The target is a probable molybdenum cofactor guanylyltransferase from Eubacteriales.

Target sequence: MKKHELTVQIMLGGPSKRMGTDKALVTLGGKTLLDRAVETWNHYGAGVQLSVGAPERKALAPAGTLAVADIYPDRGPLAGLHAGLRACTTRWMLLVGVNFPFLTPAQADTLVDAIGDADACVYTIDGVPQPLFGVYRKRCMSFAETMMLNGDYDIRNLLNWANTVYIPLEDTAPFRSVDTPADLEEAENLI

Starting minibinder sequence: MLKGLTDDEKDLEFIKRFRESIAPFNKFLKRNSGKFSKKERKKLRFEFAKRFRKFFKENFEKN

Modelled complex:
Amino acid sequence: MKKHELTVQIMLGGPSKRMGTDKALVTLGGKTLLDRAVETWNHYGAGVQLSVGAPERKALAPAGTLAVADIYPDRGPLAGLHAGLRACTTRWMLLVGVNFPFLTPAQADTLVDAIGDADACVYTIDGVPQPLFGVYRKRCMSFAETMMLNGDYDIRNLLNWANTVYIPLEDTAPFRSVDTPADLEEAENLI
Amino acid sequence: MLKGLTDDEKDLEFIKRFRESIAPFNKFLKRNSGKFSKKERKKLRFEFAKRFRKFFKENFEKN
């Protein structure tokens, strides 16, 4: 796969009660998690789009990014994947959660190089798939849509049922997440 | 079956076959909407997953 055949979708996630504010607007080292994600991924593929969930959150999109609202509301990350794949014009899409500020192009390159003709490629950590940092084939849009119409909203089931390449990850430091105030404190100590 | 096609044509044909494989199941669910108990809906989700996986096994040679 060539990178001009890949769109990056940054997943904002929903508002987080645990963080006391929208997770995308939480700051790390003086920048929002969203701004950090845009800086990391802006030049990785053919372009960047932003999964915002609800349409009113389109105002969060920085200049130069396309805001993509869910078509199937309140259906979690699978709905964001579906809407993103529908909107992207490339055969491939990299899904990146804003809560993973330490992932880099190097981790994405491994997935890009490994996916071949599969539907998805993701890392596993202790055997657990990491769907919010993965390469997905555009045709997964139809699989996700069919799942949601049949009452299945679990992106992990998409991975389990479709043709997925899994890459076991030994060094988990890049996957350090920011999901709670404690996570944010730890992340601040690392920068 | 997908040999000799461009990548775009392969994906379109794969999607078509996928939709055709699920269509009888979806038609059954639609015709009986609202007639299923909670237990029956759980069984139907299991059957959906089984058909989904069977389609991929039959229509994708290997990773």

All structures and effects on binding here are a model's computed estimates, not measurements.

F46L replaces the binder's Phe46, in helix 2, which has no lasting contact with the target. With this mutation, predicted binding stays about level. Leu46 makes no lasting contact either, so the position probably matters little in this pose. The starting design remains the current lead.

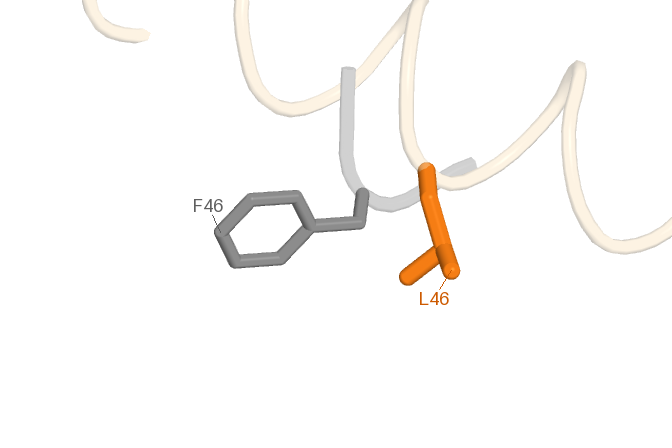
F46L, with the old side chain gray and the new one orange; target residues, blue in other close-ups, are too distant to draw. Dashes in these pictures mark polar contacts in a single prediction; a bond that most other predictions lack is treated as absent in the text.

F60S changes the binder's Phe60, late in helix 2, which rests against the target's Asn163. The modeled complex is stabilized. Ser60 only grazes Asn163, so the gain may come from removing a bulky hydrophobic ring beside a polar loop. This variant becomes the current lead.

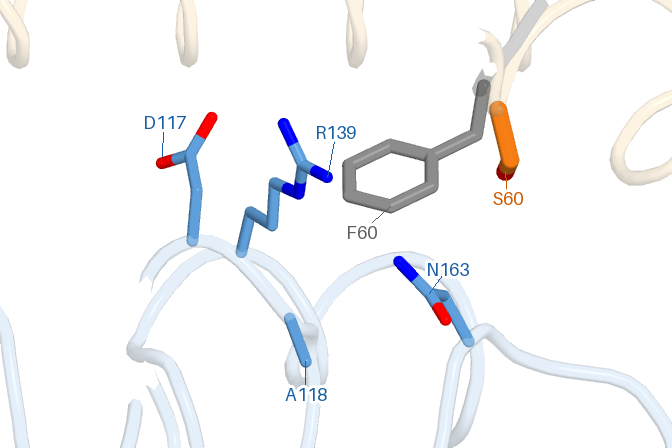
F60S near the target's Asp117, Arg139 and Asn163.

F52Y adds a hydroxyl to the binder's Phe52, which lies against the target's Phe143, Met147 and Trp161. The variant is predicted to bind far worse. The model finds no reliable placement for it, perhaps because a hydroxyl is costly to bury among these hydrophobic side chains. Phe52 stays.

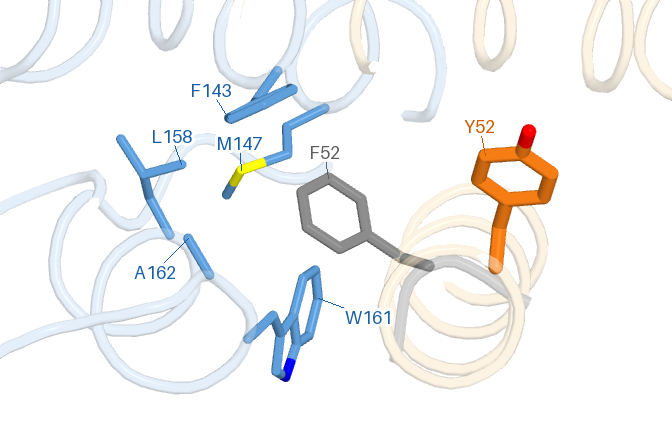
F52Y laid onto the earlier pose, with the target's Phe143, Met147 and Trp161.

R53I replaces the binder's Arg53, in helix 2, which leans on the target's Trp161. The mutation helps predicted binding. The binder shifts, and Ile53 settles against the target's Phe143 and Ala162. The binder's Ile15 picks up the target's Met141, while its Phe18 and Phe48 leave the target's Thr146. A compact nonpolar side chain plausibly suits this patch better than a long charged one, though the rearrangement may also contribute. This is now the current lead.

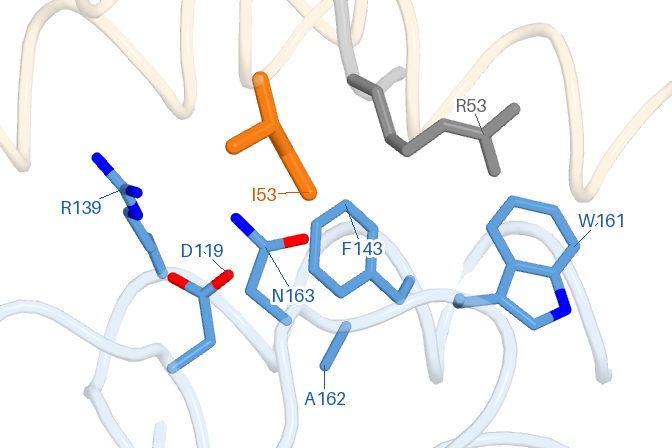
R53I, with the old binder laid onto the new pose, near the target's Phe143, Trp161 and Ala162.

F18W + F46Y alters both binder helices. Phe18 touches the target's Ser142, Phe143 and Trp161, and in the shifted pose Phe46 meets the target's Asn157, Asn160 and Trp161. The binder is now expected to engage more readily. Trp18 keeps the old contacts and adds packing and a hydrogen bond with the target's Thr146, while Tyr46 keeps Asn160 and Trp161. Both new rings carry a polar group that may suit this partly polar surface, but the variant cannot separate their effects. Both enter the current lead.

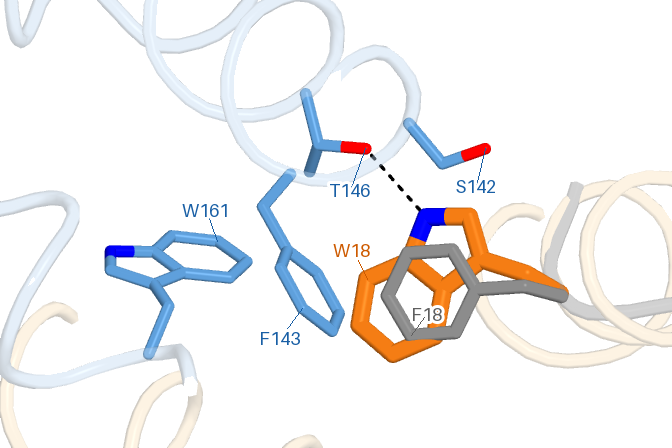
F18W with the target's Ser142, Phe143, Thr146 and Trp161.

D11E lengthens the binder's Asp11, in helix 1, which forms salt bridges with the target's Arg91, Arg137 and Arg139. Relative to the current lead, the computed association is essentially unaltered. Glu11 keeps the Arg137 bridge, packs against Arg91 and hydrogen-bonds to the Arg139 backbone. Either acid appears to suit this basic cluster, and Asp11 is kept.

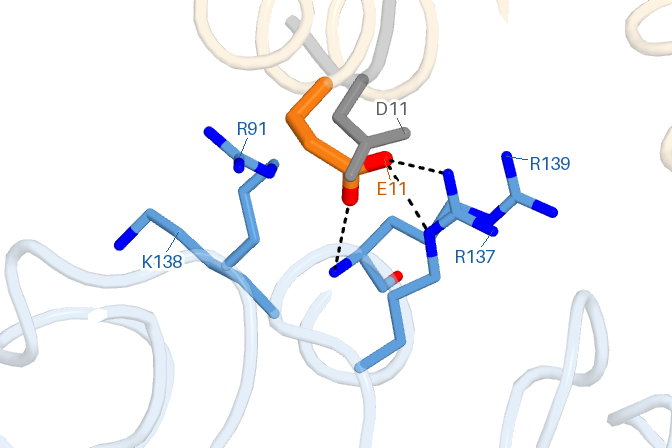
D11E among the target's Arg91, Arg137 and Arg139.

F14L replaces the binder's Phe14, which sits against the target's Arg139 and Phe143. Predicted binding drops steeply. No dependable pose emerges, and a likely reason is that leucine lacks the broad, flat face that a ring offers to an arginine and another aromatic. Phe14 stays.

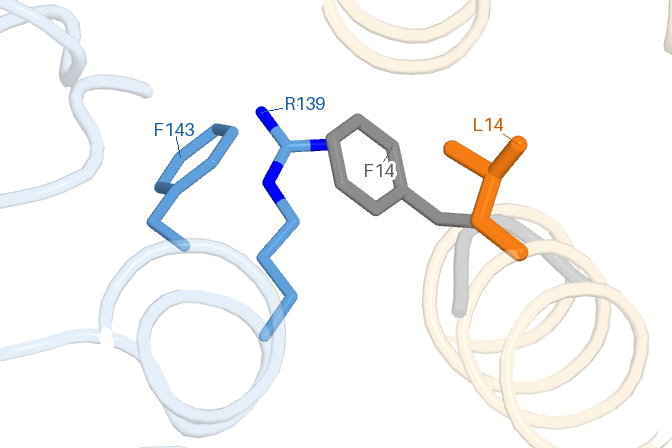
F14L beside the target's Arg139 and Phe143.

D11Y + K57Y replaces the binder's Asp11, paired with the target's arginine cluster, and Lys57, which only brushes the target's Asp117. The modeled complex is strongly destabilized, with no trustworthy pose. Exchanging the acid at 11 for a bulky neutral ring is the more obvious suspect, but Tyr57 could share the blame. Neither mutation is kept.

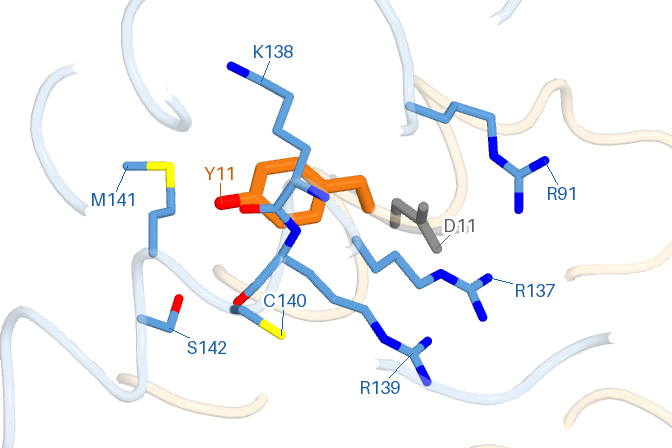
D11Y laid onto the earlier pose, with the target's Arg91, Arg137 and Arg139.

K57E reverses the charge of the binder's Lys57, in helix 2, barely in reach of the target's Asp117. This variant is predicted to bind about the same. Glu57 forms a salt bridge with the target's Arg139, but the binder's Asp11 loses its own bridge to that residue, and its Asp8 loses the one to the target's Arg91. The gain and losses seem to cancel. Lys57 stays.

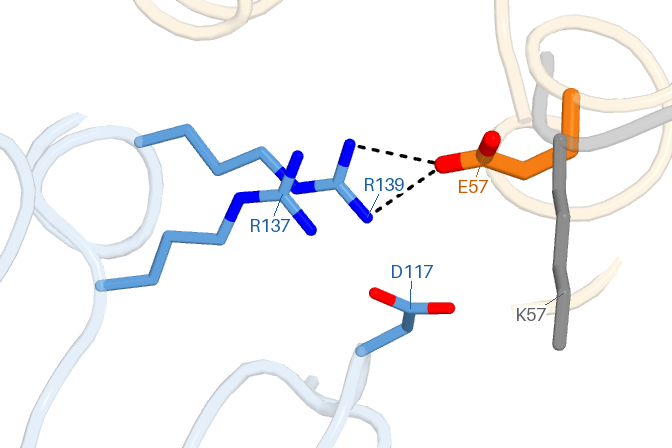
K57E near the target's Asp117, Arg137 and Arg139.

W18F reverts the binder's Trp18, which contacts the target's Ser142, Phe143 and Trp161 and hydrogen-bonds to its Thr146. Predicted binding hardly changes. Phe18 loses Thr146 but holds the rest, so the hydrogen bond looks dispensable and tryptophan alone is unlikely to explain the earlier gain. The current lead keeps Trp18.

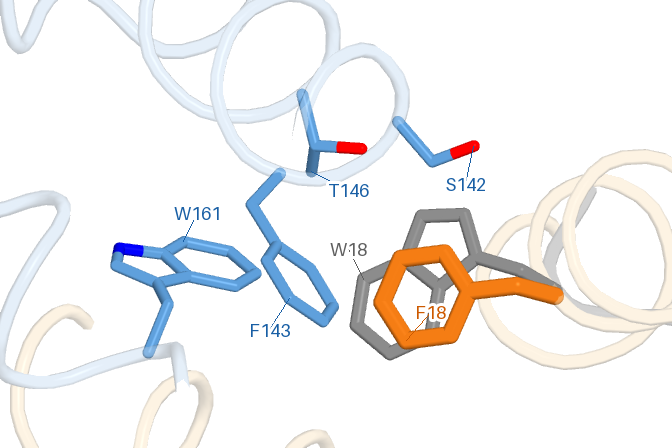
W18F with the target's Ser142, Phe143, Thr146 and Trp161.

K57R keeps the positive charge of the binder's Lys57, with its faint contact to the target's Asp117. The binder is expected to engage much as before. Arg57 merely skims the target's Asn163, consistent with a peripheral position that accepts either charge. The mutation is dropped.

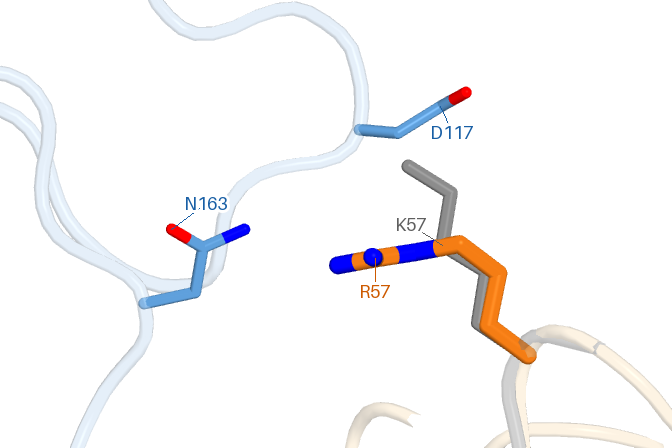
K57R near the target's Asp117 and Asn163.

W18N + R45Y replaces the binder's Trp18, set against the target's Phe143 and Trp161, and Arg45, which hydrogen-bonds to the target's Asn150 and lies along Trp161. The computed association is far weaker than the current lead's. The model cannot place the variant with confidence. Asparagine probably leaves the aromatic patch poorly covered, and tyrosine may not reproduce arginine's contacts; either could be responsible. Both are discarded.

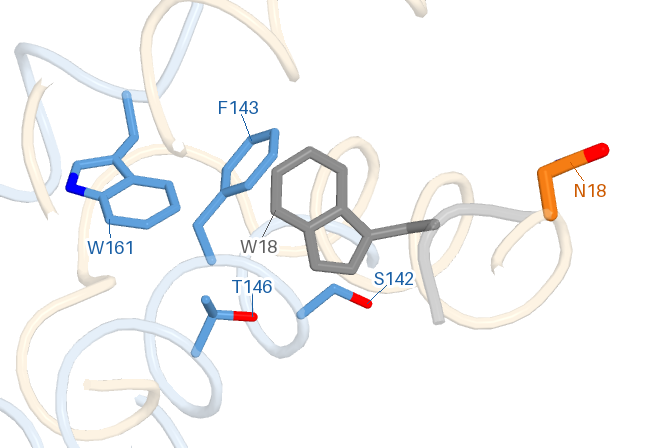
W18N laid onto the earlier pose, with the target's Ser142, Phe143, Thr146 and Trp161.

K42I + F56L changes the binder's Lys42, salt-bridged to the target's Asp152, and Phe56, which just reaches the target's Arg139. Predicted binding goes down. Ile42 still touches Asp152 but cannot pair with its charge, and Leu56 has no lasting target contact. The lost bridge is a plausible cause, although the smaller side chain at 56 may matter too. The current lead is unchanged.

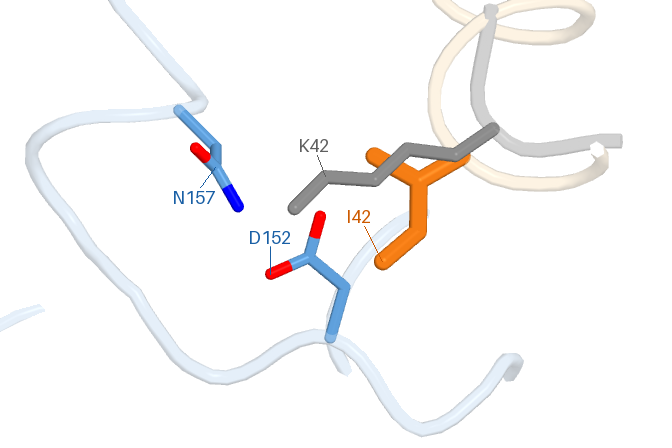
K42I beside the target's Asp152 and Asn157.

N26S shortens the binder's Asn26, in helix 1, which lightly touches the target's Thr146 and Asn150. The modeled complex is greatly destabilized. Ser26 hydrogen-bonds to Asn150, but the pose shifts. The binder's Lys42, Arg45 and Lys50 lose their polar links to the target's Asp152, Asn150 and Ala162 backbone, respectively. The short side chain may reach its partner only at the expense of helix 2's contacts. Asn26 stays.

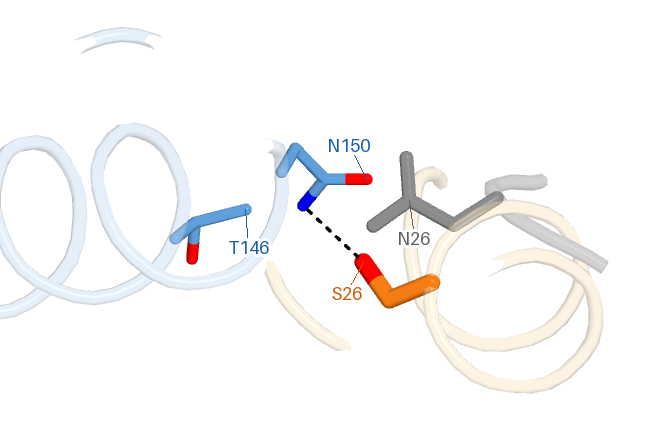
N26S near the target's Thr146 and Asn150.

F14Y + W18L changes the binder's Phe14, against the target's Arg139 and Phe143, and Trp18, which spans the target's Ser142, Phe143, Thr146 and Trp161. The variant is predicted to bind much worse, and no credible pose is found. The hydroxyl at 14 may be hard to accommodate, or leucine too small at 18; the effects cannot be separated. Neither is carried forward.

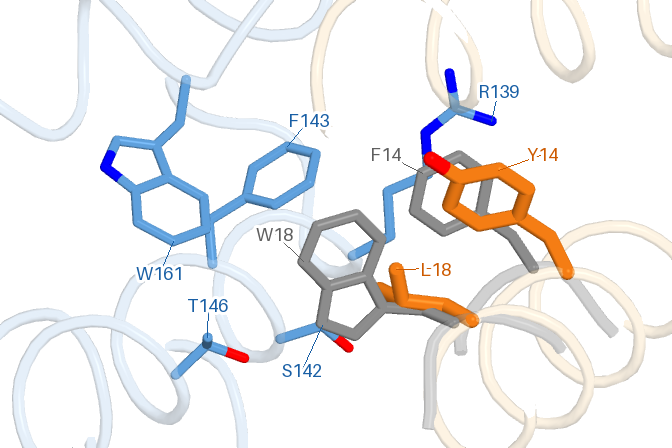
F14Y + W18L laid onto the earlier pose, with the target's Arg139, Phe143, Thr146 and Trp161.

Y46N + K50I replaces the binder's Tyr46, resting on the target's Asn160 and Trp161, and Lys50, hydrogen-bonded to the target's Ala162 backbone. The pair makes little difference to predicted binding. Asn46 hydrogen-bonds to the target's Asn157 and Trp161, while Ile50 grazes Asn160. The new polar contacts may offset those lost, suggesting that a ring at 46 is optional. The current lead stands.

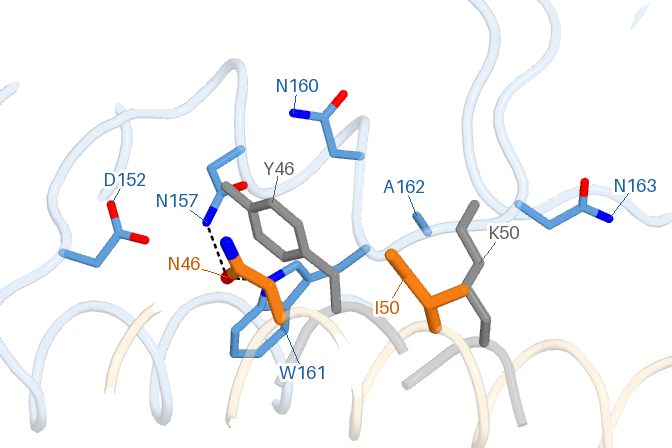
Y46N + K50I near the target's Asn157, Asn160, Trp161 and Ala162.

D11E + N26Q lengthens the binder's Asp11, bridged to the target's arginine cluster, and Asn26, in light contact with the target's Thr146 and Asn150. The binder is now expected to engage more readily. Glu11 packs into the cluster, forming salt bridges with Arg137 and Arg139 and a hydrogen bond to the Arg139 backbone. Gln26 hydrogen-bonds to Asn150. Since D11E alone is neutral, the gain likely comes from Gln26 or the combination. Unlike serine, glutamine may be long enough to make this bond without displacing the binder. Both mutations enter the current lead.

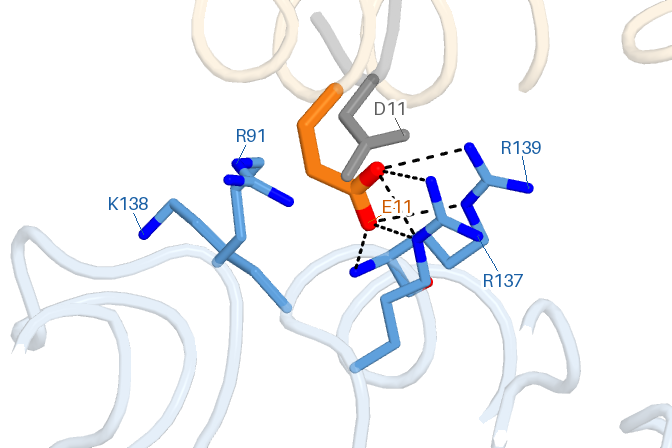
D11E among the target's Arg91, Arg137 and Arg139.

The best design overall carries D11E + F18W + N26Q + F46Y + R53I + F60S. It is predicted to bind far better than the starting design, with a confidently modeled interface.

Final sequence: MLKGLTDDEKELEFIKRWRESIAPFQKFLKRNSGKFSKKERKKLRYEFAKRFIKFFKENSEKN

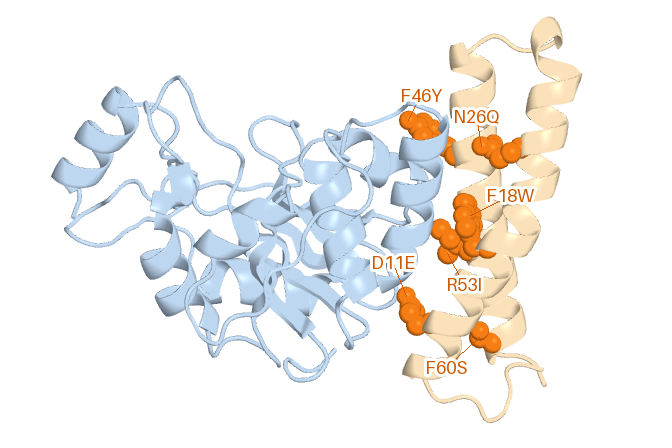
The final complex, with the target pale blue, the binder pale orange and the side chains that differ from the start as orange spheres.

For this target, the predictions favor a hydrophobic center over its Phe143 and Trp161. The binder supplies phenylalanine at 14, tryptophan or phenylalanine at 18 and isoleucine at 53, supported by Ile15, Ile22 and Ala49. Around that center, they favor matched polar groups: an acid at binder position 11, backed by Asp8, for the target's Arg91, Arg137 and Arg139; Gln26 and Arg45 for the target's Asn150; and probably Lys42 for its Asp152. Binder positions 46, 50 and 57 appear more forgiving, and serine is preferred to phenylalanine at 60.

The predictions argue against leucine at 14, serine at 26 and, at least in the early pose, tyrosine at 52. Losing the acid at 11 or the ring at 18 also looks risky, though each is seen only alongside another mutation. A new hydrogen bond or salt bridge is not enough in itself, and seems most useful when the surrounding contacts survive.